# Reading a Helical Binder on an SH3 Domain

Picture the surface first: a patch rich in aromatic rings, edged on one side by acidic residues and dotted with arginines. It belongs to the SH3 domain-containing protein from Roseibacillus persicicus, and the binder covering it is a small bundle of three helices. Everything below, structures and outcomes alike, is computed; no experiment has yet tested any of these effects.

Target sequence: MKKLTANADYEELDRNPLNLQLGQKVTVGEEDTTWPEWIWCQTDNGLSGYVPKNYLDLENSPQATVTNEFDGTILKVSKGEVIESEFELGGWHWCHDDEGKKGWLPNYLFRHALAE

Starting binder sequence: QKLSKEEFKSLLKRWRKQITDLVEIAGDDEEEIKEELKQVMIIYGRELNSFGPDSELKRKFHPLFKELVENNIPVDEFFDELKKLVEQ

Predicted structure:
Amino acid sequence: MKKLTANADYEELDRNPLNLQLGQKVTVGEEDTTWPEWIWCQTDNGLSGYVPKNYLDLENSPQATVTNEFDGTILKVSKGEVIESEFELGGWHWCHDDEGKKGWLPNYLFRHALAE
Amino acid sequence: QKLSKEEFKSLLKRWRKQITDLVEIAGDDEEEIKEELKQVMIIYGRELNSFGPDSELKRKFHPLFKELVENNIPVDEFFDELKKLVEQ
């Protein structure tokens, strides 16, 4: 666990977070060399978004099988707030706030600002 | 699930603030800005789920955001183009 301080407010307006269960079948889009760690993913209930490729078995693309449970919940944070990070994956931290809520926060929030 | 025009305009305001904060935090580090923009694409793609599964907007968003990540258009031009998509 690592304590991080947010350098900006962050909030996502997400009514339906993309959650994937182990063994779930999904459809993936084409790979993109601009962000090779991510792939567009669509579930059979119509939700879509980018998912880390290492959470998917892509041998039968465009059909893929989920190999790791993925919780797509995003935390809300205010500038100056301290949160605890469990681990980092693909430029995001999986975090706990002081109320015990869990979710992702992007790395840029925790960078040291220039001249400070 | 489908967002109103007013809800989408609020979403774009929040995205602009987040990208502005990202750029300010990264400063003059162009490689870092490019890398951080790739990370927020995941959020914006997920937030577009709020338009439903067959949104024309989702299809037009991806190539436009890719141009921003690759630094082929400036932030202001990116948001001007997104605003046009809303106004269709």

On the target, Trp35, Trp38, Tyr50, Trp92 and Tyr108 supply the rings. Glu11, Glu12 and Asp14 supply negative charge, and Arg15 and Arg111 positive charge. In the starting model, helix 2 of the binder crosses the aromatic patch, helix 1 runs past Tyr10 and Tyr108, and helix 3 reaches Trp35 and Asp32. Each variant is built on the template, the best design so far, and replaces it only if it is predicted to do better.

## 1. R14K

Does it matter which positive residue sits at position 14? Arg14, on helix 1, lies against the target's Glu11 and Glu12 and hydrogen-bonds to the backbone of Glu11. The change swaps it for lysine.

Result: the change is predicted to be harmless, and the template stays. Lys14 keeps the hydrogen bond but loses the packing. Elsewhere, the binder's Glu36 gains a salt bridge with Arg111. The likely reason is that positive charge is retained beside the acidic residues.

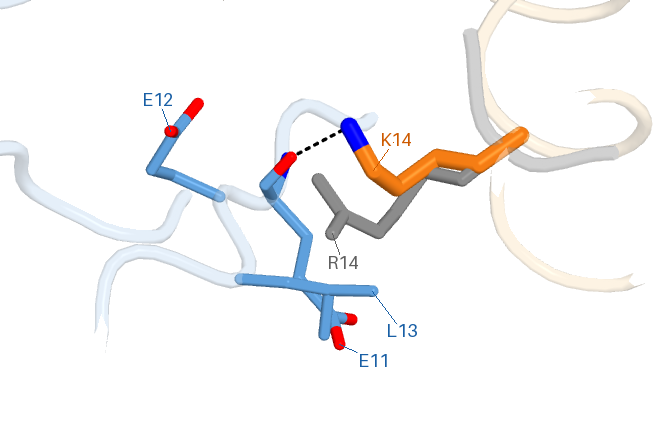
R14K in close-up, with the old side chain gray, the new one orange, and target residues Glu11, Glu12 and Leu13 blue. Dashes in these pictures mark polar contacts in a single prediction; the text goes by what most predictions agree on, which may be fewer bonds.

## 2. Q1E + E7Y + A26E + E70K

What happens when charges are reshuffled around the rim? In the template, Glu7 on helix 1 forms a salt bridge with the target's Arg15. Gln1 only grazes Arg15, Ala26 only grazes Arg111, and Glu70 on helix 3 has no steady contact.

Result: together these changes are predicted to be harmful, so the template stays. The model places this variant too uncertainly for its contacts to be read. Neutral Tyr7 cannot keep the salt bridge with Arg15, which may contribute, but four changes came together and none can be singled out.

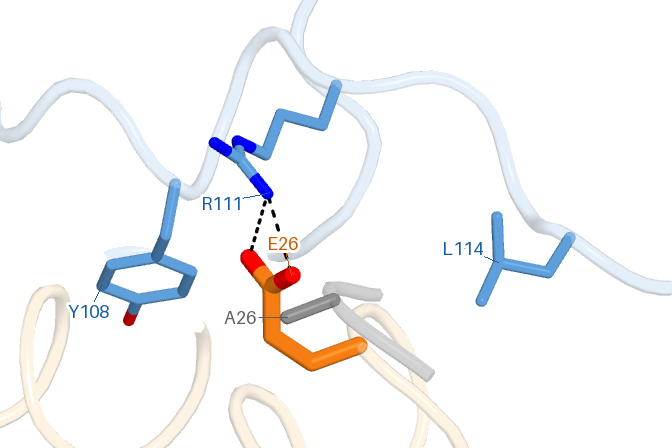
A26E in close-up, with target residues Tyr108, Arg111 and Leu114.

## 3. E47Q

Glu47, on helix 2, sits near the target's Glu12, negative beside negative. It also lies against Leu13 and hydrogen-bonds to that residue's backbone. What if its charge is removed and its size kept?

Result: little moves. The change is predicted to be harmless, and the template is kept. Gln47 now hydrogen-bonds to Glu12 and keeps the bond to the backbone of Leu13, but no longer packs against Leu13's side chain. Perhaps the relief of like charges is offset by that lost packing.

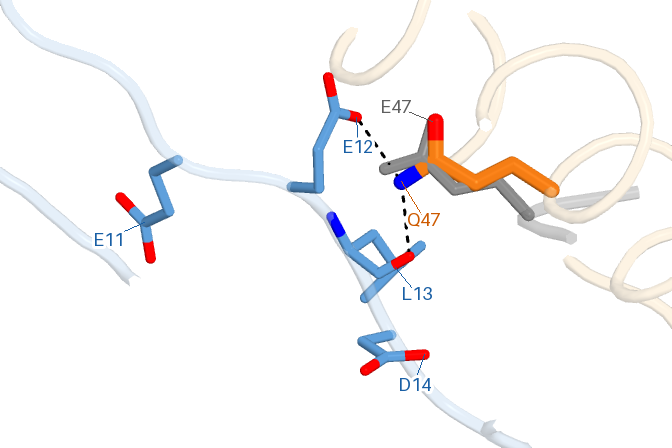
E47Q in close-up, with target residues Glu11, Glu12, Leu13 and Asp14.

## 4. L22Y

Leu22, on helix 1, rests against the ring of the target's Tyr108. Would a second ring be a better neighbor than a greasy leucine?

Result: tyrosine here is predicted to be very harmful, and the template stands. The variant has no reliable placement, so no new contacts can be described. As this is a single change, the effect belongs to position 22; the likely reason is that tyrosine is too bulky for the space leucine fills.

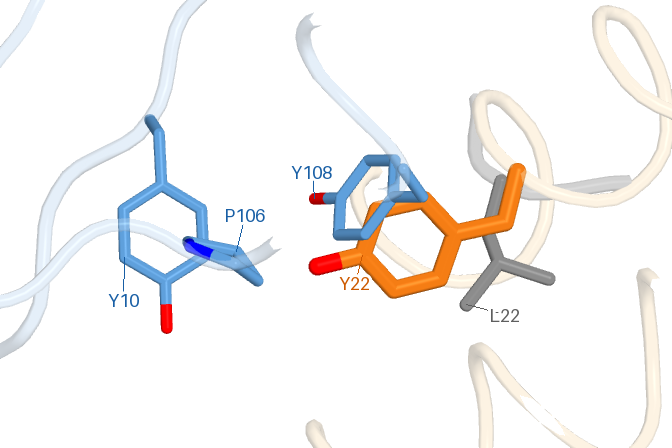
L22Y in close-up, the variant laid onto the earlier design's pose, with target residues Tyr10, Pro106 and Tyr108.

## 5. E47Y

Back to position 47, where the template still has glutamate, close to Glu12 and in contact with Leu13. Can an aromatic residue take its place?

Result: this change is predicted to be harmful, and the template is unchanged. Again the model offers no dependable pose. Glutamine, close to glutamate in size, is tolerated at this position, so the bulk of tyrosine is the likelier problem.

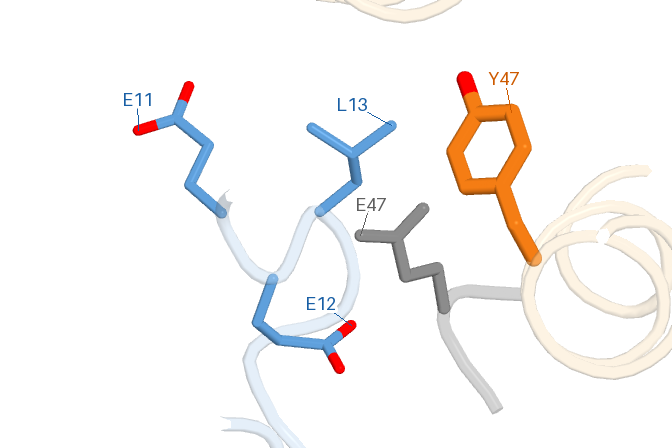
E47Y in close-up, with target residues Glu11, Glu12 and Leu13.

## 6. E7F + L11F + G27D + R46M

How much does the binder depend on its charged residues? Glu7 pairs with the target's Arg15. Arg46, on helix 2, forms a salt bridge with Asp14 and hydrogen-bonds to the backbone of Gly72. Leu11 just brushes Leu13, and Gly27, in a loop, has no steady contact.

Result: the combination is predicted to be very harmful, and the template remains. Its pose is too uncertain to interpret. Phenylalanine and methionine cannot form the two salt bridges, a plausible part of the loss, though the four changes cannot be separated.

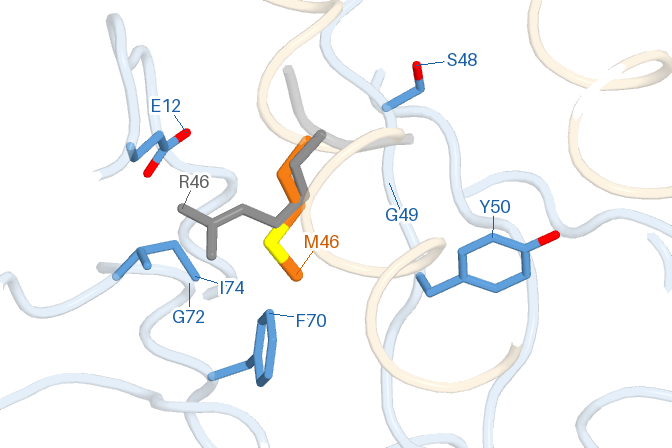
R46M in close-up, with target residues Glu12, Ser48, Gly49, Tyr50, Phe70, Gly72 and Ile74.

## 7. I43M

Ile43, on helix 2, lies against the target's Glu12 and Trp92. Does it matter if a branched side chain becomes a longer, unbranched one?

Result: the change is predicted to be helpful, and the variant becomes the new template. Met43 now touches Tyr10 and Trp92 instead of Glu12 and Trp92. The binder's Ser50 gains contacts with Leu13 and Arg15, while Arg46 loses its salt bridge with Asp14. Methionine's flexible, greasy side chain probably suits a surface of rings.

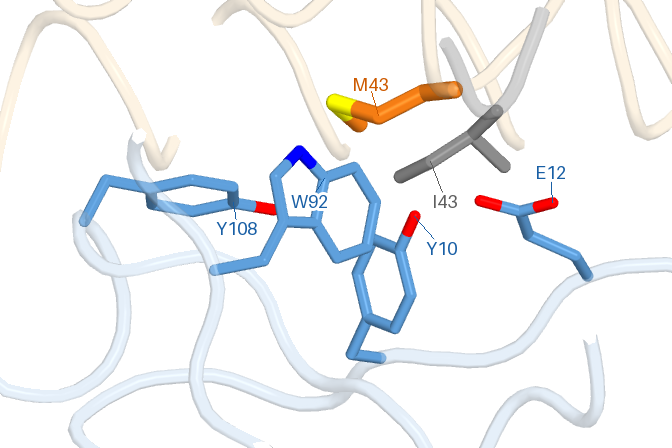
I43M in close-up, with target residues Tyr10, Glu12, Trp92 and Tyr108.

## 8. G27D + M43W + K58T + K66N

If methionine meets rings at position 43, what would a ring of its own do there? Met43 touches Tyr10 and Trp92. The other changes come on top: Lys58, on helix 3, hydrogen-bonds to the target's Ser48, Lys66 lightly meets Asp32 and Thr34, and Gly27 has no steady contact.

Result: this set is predicted to be very harmful, so the template carries on. No trustworthy pose emerges. Tryptophan's bulk is one possible cause, but the two lost lysines confuse the picture.

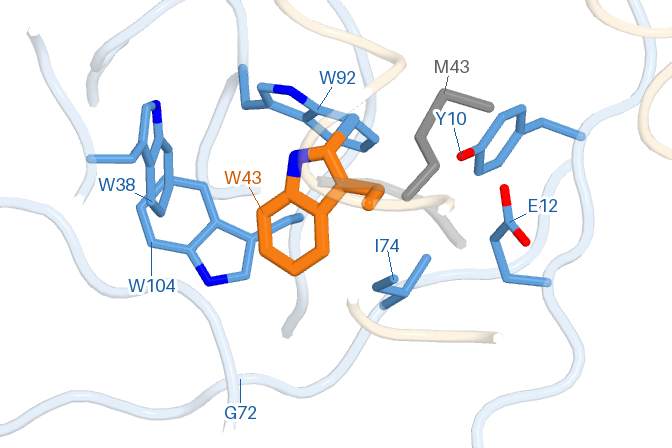
M43W in close-up, with target residues Tyr10, Glu12, Trp38, Gly72, Ile74, Trp92 and Trp104.

## 9. E36S + I42M + G45T + R46Q

Now four changes fall along helix 2. Glu36 lies against Tyr108 and hydrogen-bonds to its backbone. Ile42 touches Trp38, Tyr50 and Trp92. Gly45 skims Ser48, and Arg46 makes only slight contact with Ser48, Phe70, Ile74 and Trp92. Can this helix use its aromatic surroundings more fully?

Result: the set is predicted to be helpful and becomes the template. The pose shifts. Met42 adds Trp35 to its contacts, and Thr45 meets Tyr50. Gln46 lies against Trp40, Gly49 and Tyr50 and hydrogen-bonds to the backbone of Tyr50. Ser36 keeps Tyr108 but loses the hydrogen bond. Fuller contact with the rings is the likely reason, though no one change can claim it.

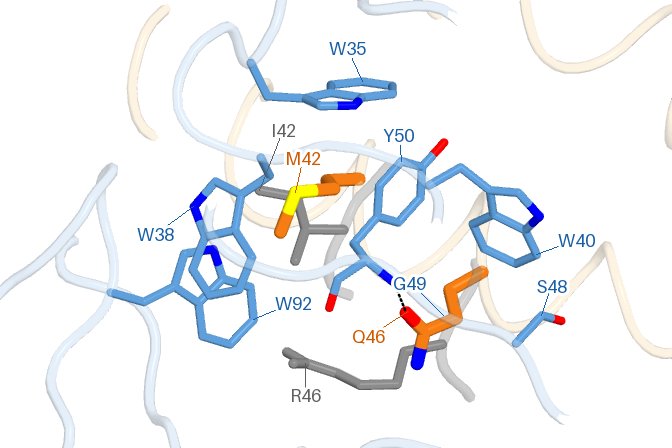
R46Q and I42M in close-up, with target residues Trp35, Trp38, Trp40, Ser48, Gly49, Tyr50 and Trp92.

## 10. L3M + Q18L + K38F + K66R

Is a greasier binder a better one? Gln18, on helix 1, lies against the target's Tyr10 and hydrogen-bonds to the backbone of Glu11. Lys38, on helix 2, touches Thr34. Lys66 has a salt bridge with Asp32, and Leu3, near the start of the chain, has no steady contact.

Result: the combination is predicted to be very harmful, and the template holds. Leu18 turns up against Tyr108, Phe38 meets Asp32 and Trp35, and Arg66 keeps the salt bridge. The pose shifts, and Asp21 loses Ala8. Leucine's side chain cannot hydrogen-bond, so the lost link to Glu11 may matter, but the changes are not separated.

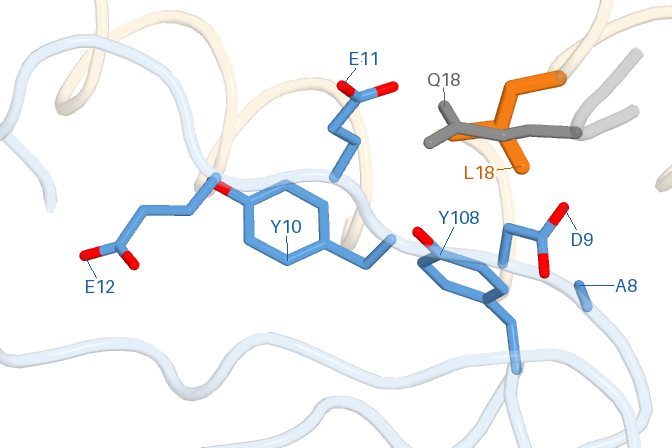
Q18L in close-up, with target residues Ala8, Asp9, Tyr10, Glu11, Glu12 and Tyr108.

## 11. L11V + A26G + M41G + E47N

What if several side chains are trimmed at once? Leu11 brushes Leu13, and Ala26 has no steady contact. Met41, on helix 2, lies against the target's Trp35. Glu47 still sits beside Glu12 and reaches Leu13 and its backbone.

Result: the trimmed variant is predicted to be helpful and becomes the template. Asn47 hydrogen-bonds to Glu12, and Gly41 has only a trace of contact with Trp35, which Thr45 now touches. His62 gains Asp32, while Lys66 loses its salt bridge there. Removing the like charge at position 47 may help, but E47Q did that alone without a gain, so the contacts leave the improvement largely unexplained.

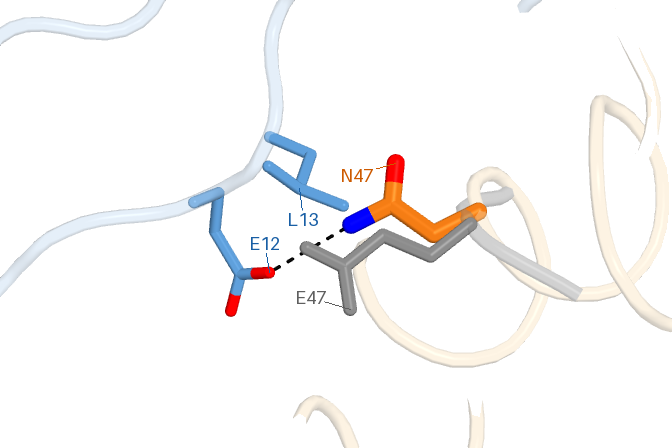
E47N in close-up, with target residues Glu12 and Leu13.

## 12. V69I

Val69, on helix 3, has no steady contact in the current template. Can one extra carbon reach the target?

Result: only just, and to no visible benefit. The change is predicted to be harmless, and the template stays. Ile69 makes a faint contact with Thr34, probably too little to count.

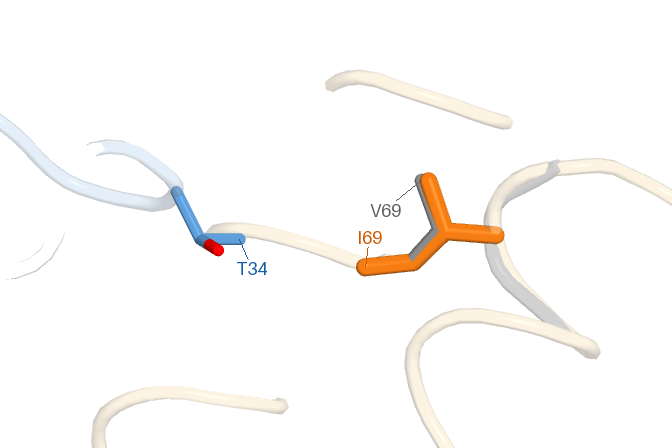
V69I in close-up, with target residue Thr34.

## 13. E32F

Glu32, on helix 2, lies against the target's Arg111 and forms a salt bridge with it. Must this partner be charged?

Result: apparently not, since the change is predicted to be harmless; the template is retained. Phe32 gives up the salt bridge but lies against both Tyr108 and Arg111. Aromatic packing may make up for the lost charge pair.

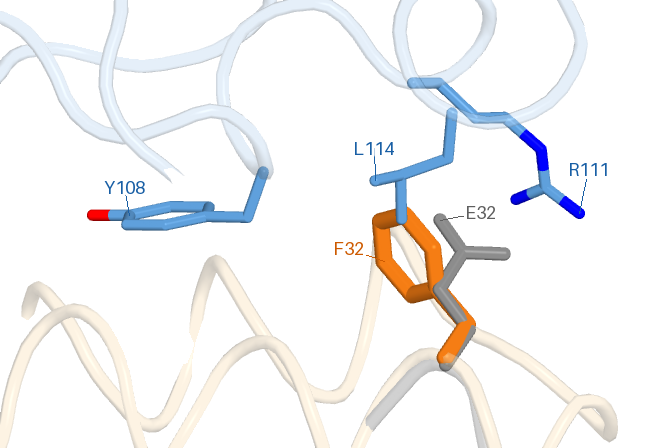
E32F in close-up, with target residues Tyr108, Arg111 and Leu114.

## 14. P74G

Pro74 sits in a loop, without steady contact with the target. Does swapping a rigid residue for a flexible one matter at such a distance?

Result: glycine is predicted to be harmless here, and the template is kept. Gly74 makes no steady contact either, which fits the lack of effect.

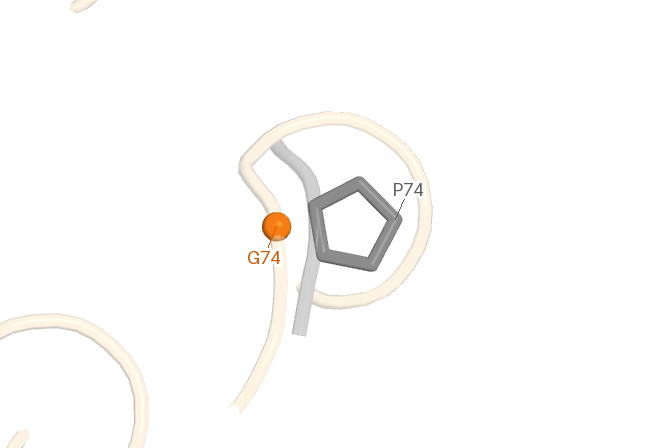
P74G in close-up, with no target residue near enough to be drawn.

## 15. D21L

Asp21, on helix 1, lies against the small Ala8 of the target. Would a greasy leucine hold that spot better?

Result: no; the change is predicted to be harmful, and the template stays. Leu21 makes no steady contact, and neighboring Gln18 loses its hydrogen bond to the backbone of Glu11. Gln39 gains one to the backbone of Gly91. The two lost contacts are the likely reason.

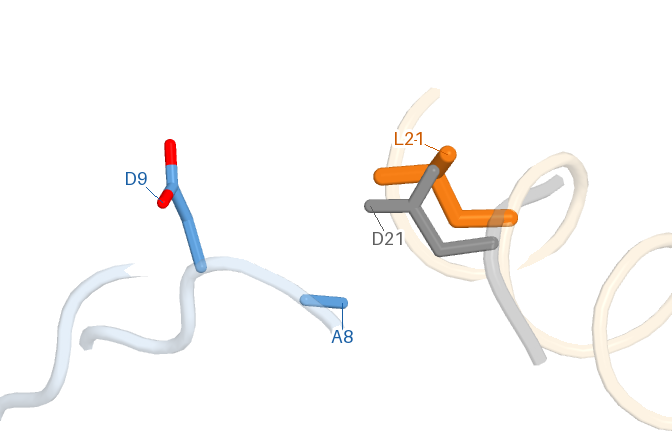
D21L in close-up, with target residues Ala8 and Asp9.

## 16. R14L + Q18Y + I25N + T45I

Which matters more along helix 1, polar or greasy character? Arg14 lightly meets Glu11, Glu12 and Leu13. Gln18 holds Tyr10 and the backbone of Glu11. Ile25 lies against Asn7, Tyr108 and Arg111. On helix 2, Thr45 touches Trp35 and Tyr50.

Result: this mixture is predicted to be very harmful, and the template survives. Tyr18 keeps its hydrogen bond and adds Asp9, and Ile45 adds Trp40. But Asn25 has no steady contact, the pose shifts, and Leu22 loses Tyr108. Asparagine is a poor greasy partner for Tyr108, a possible cause that remains untested on its own.

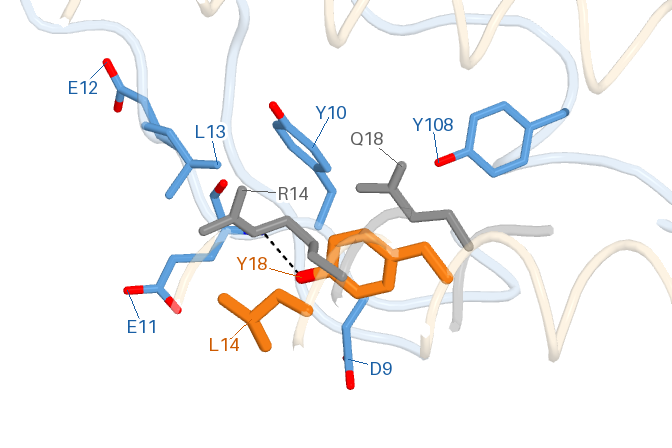
Q18Y and R14L in close-up, with target residues Asp9, Tyr10, Glu11, Glu12, Leu13 and Tyr108.

## 17. R14H + E24F + Q46R + N47Q

Can the polar contacts be exchanged for others? Arg14 has slight contact with Glu11, Glu12 and Leu13, and Glu24 has none that is steady. Gln46 lies against Trp40, Gly49 and Tyr50 and bonds to the backbone of Tyr50. Asn47 hydrogen-bonds to Glu12.

Result: taken together, the changes are predicted to be harmless, and the template is not replaced. Arg46 forms a salt bridge with Asp14 and bonds to the backbones of Asn16 and Ser48. His14 bonds to the backbone of Glu11, and Gln47 keeps Glu12 and adds Leu13. Met43 loses Glu12, however, and Thr45 loses Trp35. New polar contacts probably balance what is lost.

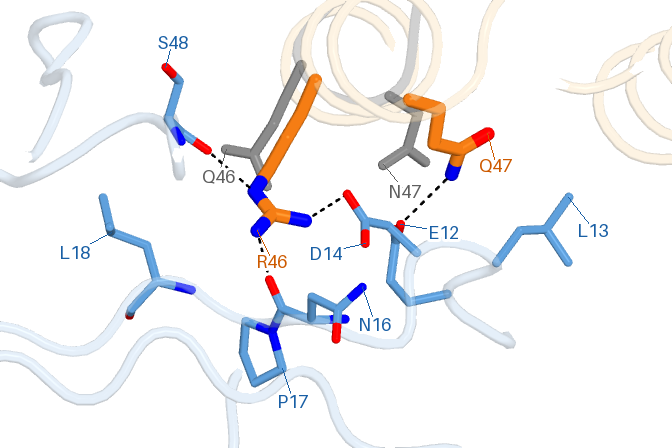
Q46R and N47Q in close-up, with target residues Glu12, Leu13, Asp14, Asn16, Pro17, Leu18 and Ser48.

## The design that remains

The best design is the variant from trial 11, which carries the changes of trials 7, 9 and 11. It is predicted to be far better than the starting design.

Final binder sequence: QKLSKEEFKSVLKRWRKQITDLVEIGGDDEEEIKESLKQVGMMYTQNLNSFGPDSELKRKFHPLFKELVENNIPVDEFFDELKKLVEQ

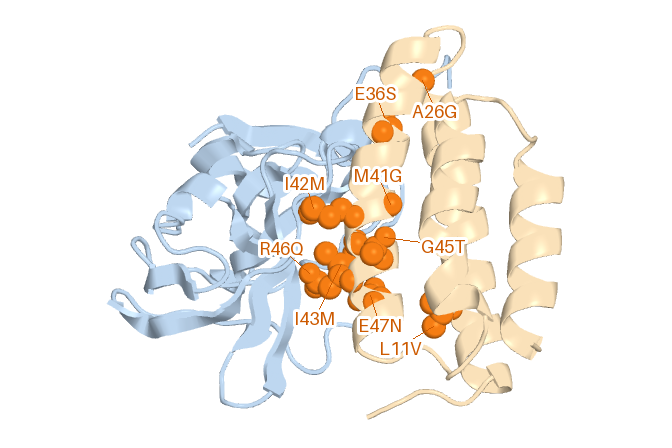
The whole final complex, with the target pale blue, the binder pale orange, and the side chains that differ from the start as orange spheres.

## What this target wants from a binder

The predictions favor a helix 2 that meets the aromatic patch with flexible, greasy side chains. Methionine at position 43 has the clearest support, because it was changed alone. Met42, touching Trp35, Trp38, Tyr50 and Trp92, looks suited too, but it arrived in a group, as did Thr45 and Gln46. Position 46 seems to accept either glutamine or arginine, which find different polar partners.

On helix 1, the predictions favor leucine at position 22, against Tyr108, and aspartate at position 21, beside Ala8. Gln18 and Ile25 also look worth keeping, though their replacements were tried only within groups. Beside Glu12, position 47 tolerates small or medium polar residues. Position 32 takes either a charge for Arg111 or a ring, and positions 69 and 74 appear free to vary.

What should be avoided? Tyrosine at positions 22 and 47 is predicted to cost binding, and tryptophan at 43 is suspect. Greasy replacements for Glu7, Gln18 or Arg46 appear only in failing groups, so caution there is sensible but not proven.